# A nanobody against a phage tail assembly protein

Our starting design is a nanobody that lies across a helix and neighbouring loops of a phage tail assembly protein.

Here is the target: MEFKTKSGKKVVFKDVSIDEKDMLLDSTEYTYKEDGKTIDSLVMANSTITKWIRTGLDGDTSDEFLKTLSMGDRTDIFLALQEYILVGEEKASK

And here is the nanobody: DVQLQASGGGSVQAGGSLRLSCVASQNVFDGYLSGWYRQVPGSQRERVALILGNLSSVAGSVEGRFTISRDNAKNSIYLQMNNLKPEDSAVYYCRALGGGVYWGQGTQVTVSS

This is the structural model for those sequences.
Amino acid sequence: MEFKTKSGKKVVFKDVSIDEKDMLLDSTEYTYKEDGKTIDSLVMANSTITKWIRTGLDGDTSDEFLKTLSMGDRTDIFLALQEYILVGEEKASK
Amino acid sequence: DVQLQASGGGSVQAGGSLRLSCVASQNVFDGYLSGWYRQVPGSQRERVALILGNLSSVAGSVEGRFTISRDNAKNSIYLQMNNLKPEDSAVYYCRALGGGVYWGQGTQVTVSS
């Protein structure tokens, strides 16, 4: 899927494998409330954002390319990738 | 069973503001991707804004005018819409991806010139 950031950067999302999806989800850190079941907060580490981008983009994911992305571009791509990867769950009959 | 209830829509003149609210029956926003989408009849729903943890993003067409936020204590997300334009007229839906895919029923926004 083609995606364009607010600044006009164009990227292509790939269909990640089940193993890649599991690795990305497992890398997400949560803070839980006292009940140990309810999520209290989520703060995304920059290395986690970079991991999602490198795994989820098709084509150029070199350091040279990633350095051209502003923090806003990375956030746009990261959040859109989250939606794109999780939408595959909608297609799997729920 | 998770229920999402969107509210705050209405009619406003161009240049005006509205604030949409989406209240969930349980905590499905904190730690999960959620957002606002809009649909004009005959078109596909389009992404307007997303929020996950401390990160948020809005579509380029509403950059500088719309802001998404979350209040974990109220199990709610919000869309502050400023400097509204006729092309912003649509049914607005909230969405949560916590433990499943949940949609609100939508709230109509109508912006007149």

We number residues sequentially along each chain, without an antibody scheme. Every structure and change in binding here comes from prediction, not experiment.

Of the nanobody's three binding loops, CDR2 supplies Leu50, Leu52 and Leu55, which cover a hydrophobic patch made of the target's Leu42, Met44, Phe78 and Leu79. Nearby, target Glu83 forms salt bridges with the binder's Arg47 and Arg95 and a hydrogen bond with its Tyr37. Each trial makes substitutions in the best design so far, which we call the parent.

## CDR2 and the hydrophobic patch

Let's begin with leucine 55 to phenylalanine. The leucine rests against target Met44, Phe78 and Leu79. This substitution is predicted to weaken binding. The ring keeps target Leu79 and reaches Ile49 and Thr75, but gives up Met44 and Phe78, so it probably fits the patch less well.

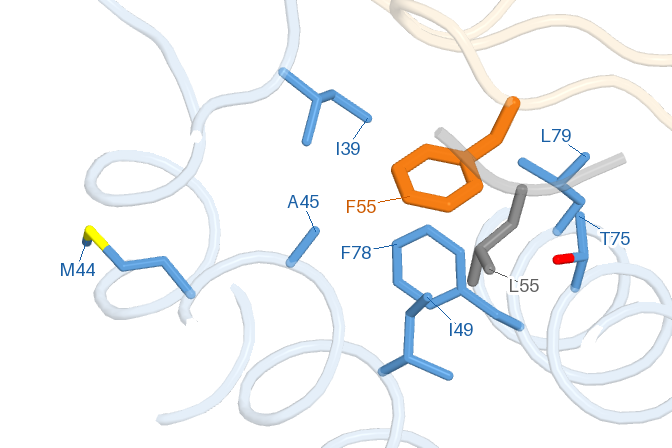
Leucine 55 to phenylalanine, with the old side chain gray, the new one orange, and target residues including Met44, Phe78 and Leu79 blue. Each close-up shows one of several predicted models, with close polar atoms joined by dashes; the discussion ignores those that don't recur across predictions.

Next we pair leucine 52 to tryptophan with asparagine 54 to methionine. The leucine touches target Leu42, Phe78, Leu79 and Gln82, and the asparagine shares a backbone hydrogen bond with that Leu42. Predicted binding weakens. Tryptophan gains target Thr28 and Met44 but loses Leu79, while methionine makes no lasting contact. Either substitution could be responsible.

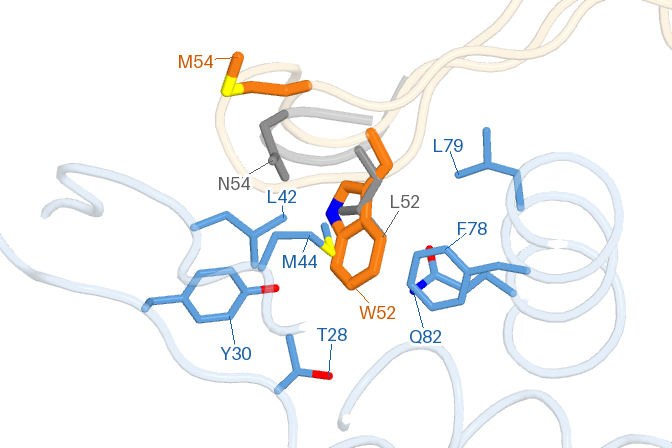
Leucine 52 to tryptophan and asparagine 54 to methionine, near target Leu42, Phe78 and Leu79.

## CDR3 and the target helix

Now take leucine 97 to phenylalanine, where the leucine only grazes target Leu86. The change is predicted to strengthen binding, and this design becomes the parent. The ring lies against target Leu86 and Val87, and binder Leu33 now reaches that Leu86 too. The larger side chain seems to cover hydrophobic surface that leucine leaves open.

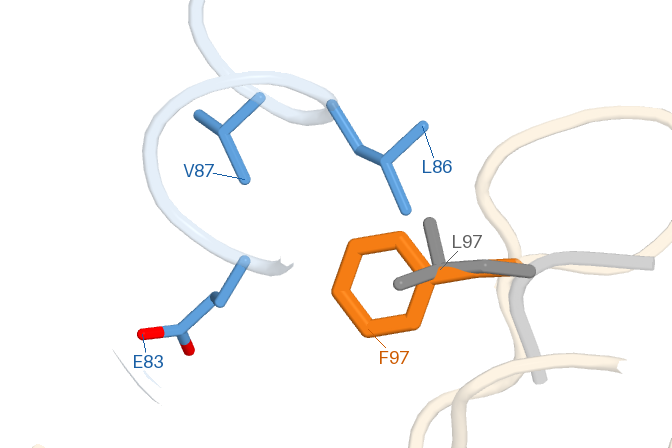
Leucine 97 to phenylalanine, beside target Glu83, Leu86 and Val87.

What about valine 101 to glutamate? The valine sits against target Glu90. Binding is predicted to weaken, although binder Glu63 regains a salt bridge to target Lys6. The new glutamate stays beside target Glu90, making repulsion between negative charges a likely cost.

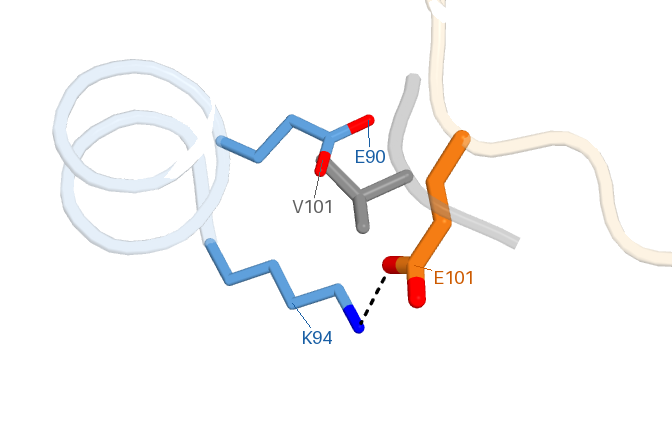
Valine 101 to glutamate, with target Glu90 and Lys94.

Valine 101 to arginine comes with asparagine 54 to isoleucine. In this parent the valine touches target Glu90, while the asparagine contacts target Leu42, Val43 and Met44. Together they are predicted to weaken binding. Arginine hydrogen-bonds to the backbone of target Leu86 and touches Glu90 without a salt bridge. Isoleucine finds no steady partner, and binder Leu55 loses target Ile49. We can't separate the two effects.

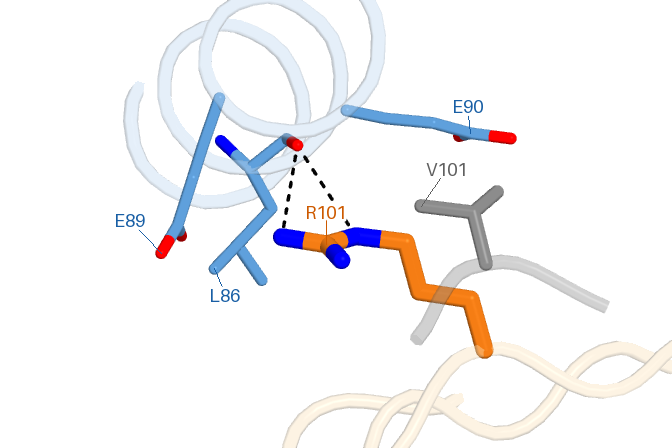
Valine 101 to arginine, with target Leu86, Glu89 and Glu90.

## Positions 54 and 55 in CDR2

Consider leucine 55 to proline. Here the leucine nestles among target Met44, Ile49, Thr75, Phe78 and Leu79. Proline is predicted to weaken binding sharply. No reliable bound arrangement emerges, so we have no new contacts to read. Plausibly, its short ring both underfills the patch and constrains the loop's backbone.

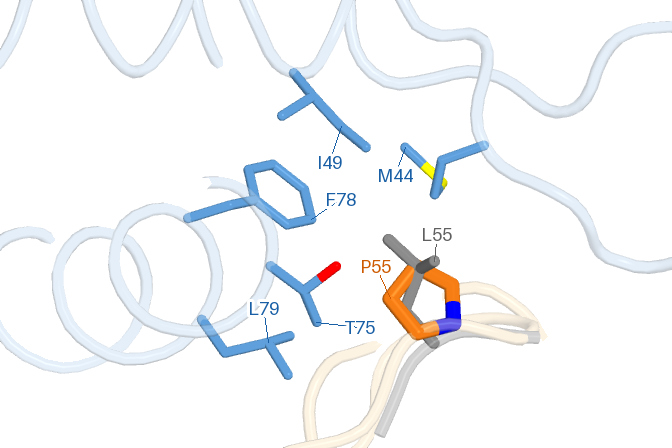
Leucine 55 to proline, with target Met44, Ile49, Phe78 and Leu79.

The next trial combines asparagine 54 to aspartate with phenylalanine 97 to leucine. The asparagine lies along target residues 42 to 44, and the ring covers target Leu86 and Val87. The prediction is weaker binding. Aspartate just brushes target Ser41, and leucine keeps only target Val87. Undoing the earlier gain at position 97 probably contributes.

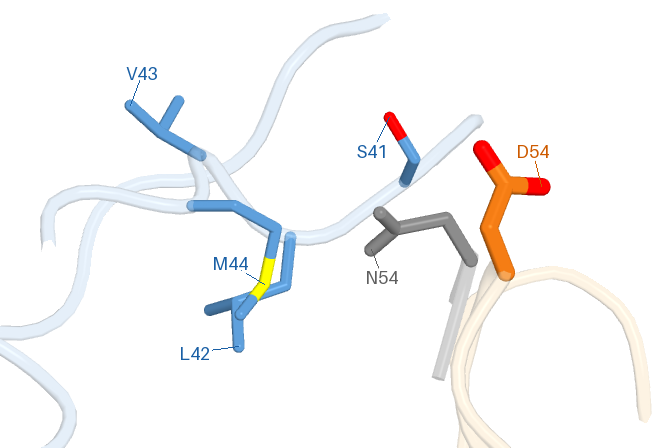
Asparagine 54 to aspartate, with target Ser41, Leu42, Val43 and Met44.

Now we change asparagine 54 to serine alone. The asparagine hydrogen-bonds to the backbone at target Leu42 and Met44 and touches Val43. Predicted binding is about the same. Serine holds no steady contact, while binder Leu52 picks up target Leu42. Perhaps those hydrogen bonds offer little more than bonds to water would.

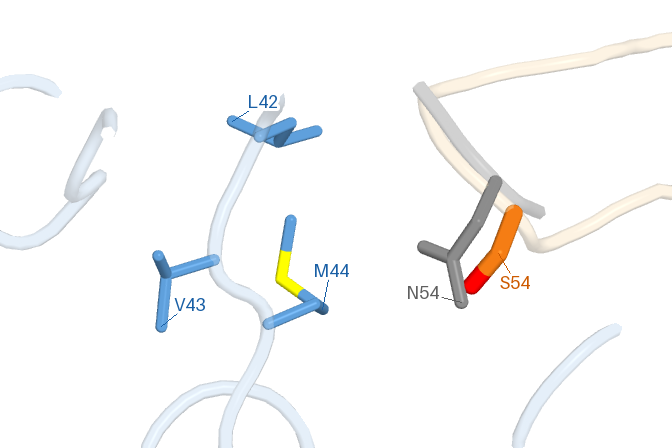
Asparagine 54 to serine, beside target Leu42, Val43 and Met44.

Asparagine 54 to histidine puts the same contacts at stake. Again, binding is predicted to hold level. Histidine leans on target Met44, and binder Leu52 once more gains target Leu42. The position appears to tolerate quite different sizes, though the parent keeps asparagine.

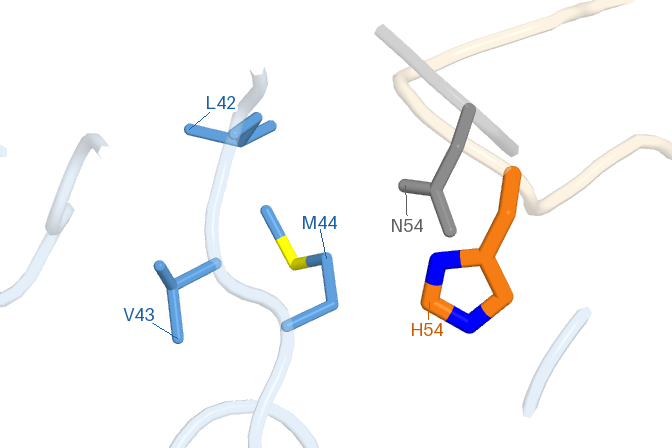
Asparagine 54 to histidine, beside target Leu42, Val43 and Met44.

## CDR1 and the loop around target Ile39

Over in CDR1, we have valine 28 to isoleucine with aspartate 30 to valine. Neither original residue has a steady partner on the target. The pair is predicted to strengthen binding, and both are carried forward. Binder Val30 meets target Ile39, and the backbone of binder Gly31 gains a hydrogen bond to target Tyr30. Trading a charge for a hydrophobic contact may explain it, though binder Ile28, still out of contact, could help shape the loop.

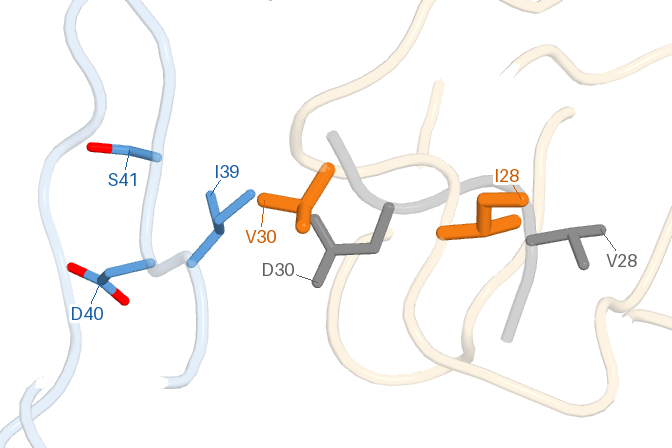
Aspartate 30 to valine and valine 28 to isoleucine, with target Ile39, Asp40 and Ser41.

Next door is glycine 31 to asparagine, at the residue making that bond to target Tyr30. Here predicted binding weakens greatly. Asparagine touches target Ile39, but the backbone bond disappears. Glycine may allow a close approach or a backbone shape that a side chain hinders.

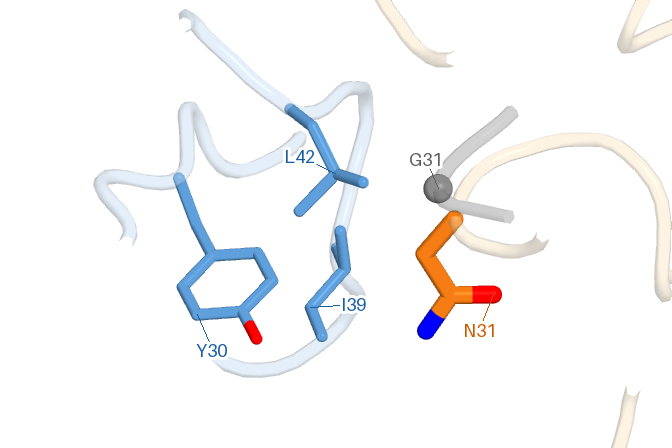
Glycine 31 to asparagine, with target Tyr30, Ile39 and Leu42.

## Across CDR2 and CDR3

Now we combine leucine 55 to isoleucine with arginine 95 to histidine. The leucine contacts target Met44, Ile49, Phe78 and Leu79, and the arginine pairs with target Glu83. A large weakening of binding is predicted. Isoleucine gains target Thr75 but loses Ile49 and Phe78, while histidine, shorter and mostly uncharged, loses the salt bridge. Both losses could matter.

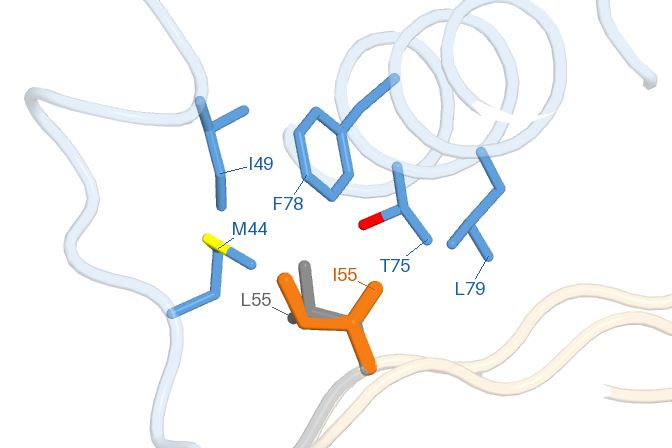
Leucine 55 to isoleucine, among target Met44, Ile49, Thr75, Phe78 and Leu79.

Asparagine 54 to aspartate returns by itself, replacing the residue that lies along target Leu42, Val43 and Met44. Predicted binding hardly moves, and the parent stays. Aspartate makes no steady contact, and binder Leu55 loses target Met44 and Ile49. The contacts don't explain why this costs so little.

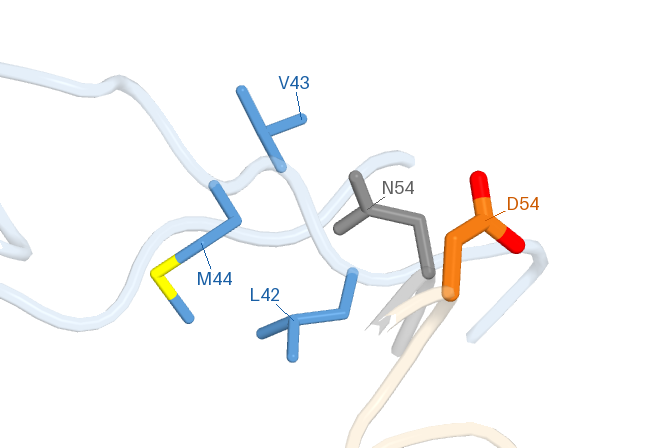
Asparagine 54 to aspartate, beside target Leu42, Val43 and Met44.

Suppose that same substitution comes with glycine 100 to isoleucine, where the glycine only skims target Glu90. This pair is predicted to weaken binding severely. Neither new residue engages the target, and binder Gly31 and Leu33 lose target Tyr30 and Leu86, respectively. Since aspartate alone is tolerated, the isoleucine is implicated, at least in this combination, perhaps because it distorts CDR3.

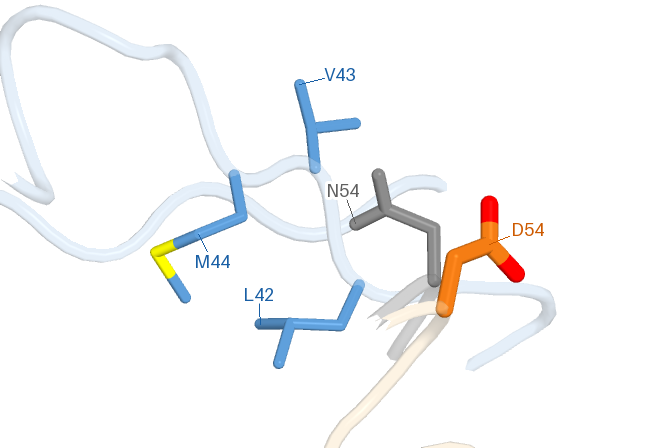
Asparagine 54 to aspartate in the paired trial, with target Leu42, Val43 and Met44.

We turn to phenylalanine 97 to isoleucine with glycine 98 to arginine. The ring touches target Leu86 and Val87, while the glycine has no steady contact. Binding is predicted to strengthen, giving us a new parent. Isoleucine keeps both contacts, and the new arginine finds no lasting partner. Elsewhere, binder Asn27 hydrogen-bonds to the backbone of target Ile39, and binder Arg95 settles against target Glu83. The benefit may be indirect, and neither substitution can take sole credit.

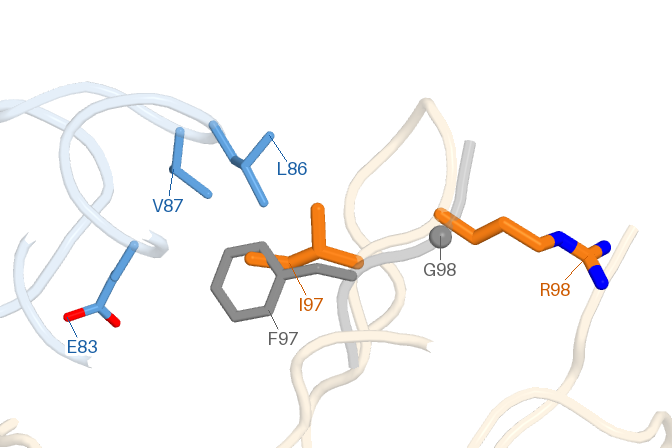
Phenylalanine 97 to isoleucine and glycine 98 to arginine, with target Glu83, Leu86 and Val87.

## Across CDR1 and CDR2

Take tyrosine 32 to serine with asparagine 54 to threonine. The tyrosine rests on target Ile39, and the asparagine follows target residues 42 to 44. These substitutions are predicted to weaken binding. Neither replacement holds a contact, and binder Gly31 loses its bond to target Tyr30. Given the tolerance at position 54, losing the ring is the likelier cause, but threonine is never tested alone.

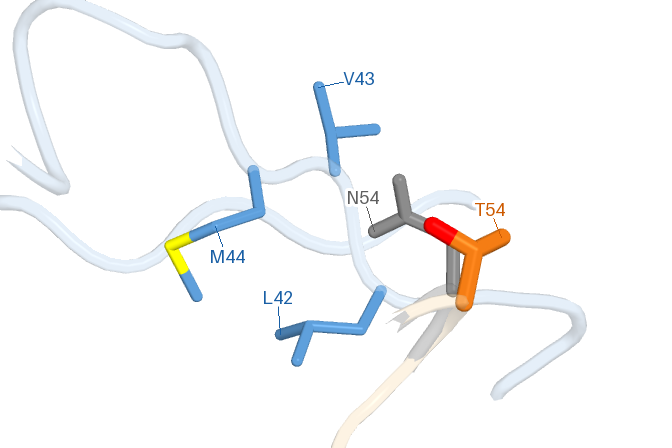
Asparagine 54 to threonine, beside target Leu42, Val43 and Met44.

We revisit leucine 55 to phenylalanine in this parent, where leucine touches target Met44, Ile49, Phe78 and Leu79. The prediction is that binding weakens. The ring trades target Phe78 for Thr75, and binder Leu52 loses target Leu79. Its bulk probably displaces the loop.

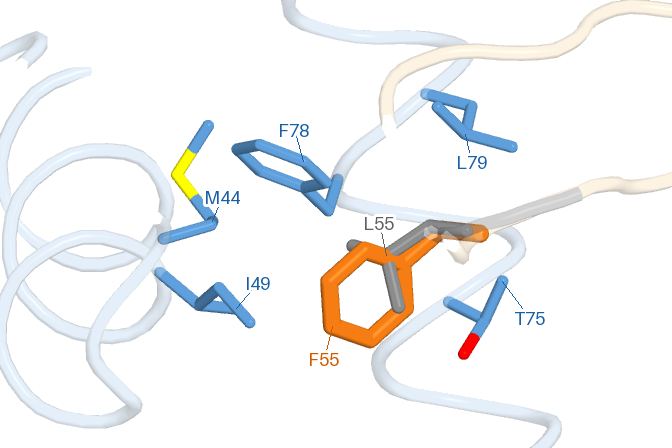
Leucine 55 to phenylalanine, among target Met44, Ile49, Thr75, Phe78 and Leu79.

Then we have leucine 33 to glutamine with leucine 50 to valine. The first leucine touches target Gln82 and Glu83, the second target Leu79. Predicted binding is essentially unchanged, so the parent stands. Glutamine hydrogen-bonds to target Gln82 and the backbone of Leu79, which valine still touches. Binder Tyr37, Leu52 and Leu55 each lose some packing, possibly offsetting the polar gains.

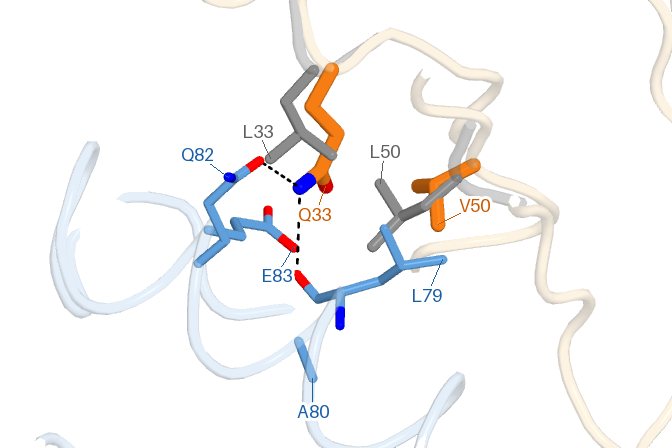
Leucine 33 to glutamine and leucine 50 to valine, with target Leu79, Gln82 and Glu83.

## The whole interface

The best design carries valine 28 to isoleucine, aspartate 30 to valine, leucine 97 to isoleucine and glycine 98 to arginine. Together these are predicted to strengthen binding greatly over the start, and the interface is modelled with confidence.

Here is its sequence: DVQLQASGGGSVQAGGSLRLSCVASQNIFVGYLSGWYRQVPGSQRERVALILGNLSSVAGSVEGRFTISRDNAKNSIYLQMNNLKPEDSAVYYCRAIRGGVYWGQGTQVTVSS

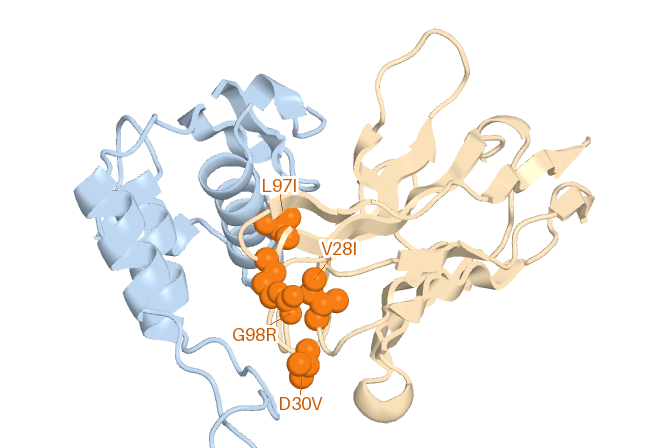
The final complex, with the target pale blue, the binder pale orange, and side chains that differ from the start as orange spheres.

So what does this target want? The predictions favor leucines at binder positions 52 and 55 over the patch around target Phe78 and Leu79. They favor a hydrophobic residue at 97 against target Leu86 and Val87: phenylalanine, or better, isoleucine paired with binder Arg98. In the favored design, binder Val30 and Tyr32 meet target Ile39, while binder Tyr37, Arg47 and Arg95 surround target Glu83 with a hydrogen bond and positive charge. Binder position 54, for all its contacts, accepts serine, histidine or aspartate.

The predictions also favor keeping the binder's glycines at 31 and probably 100, and avoiding proline or phenylalanine at 55 and a negative charge at 101, beside target Glu90.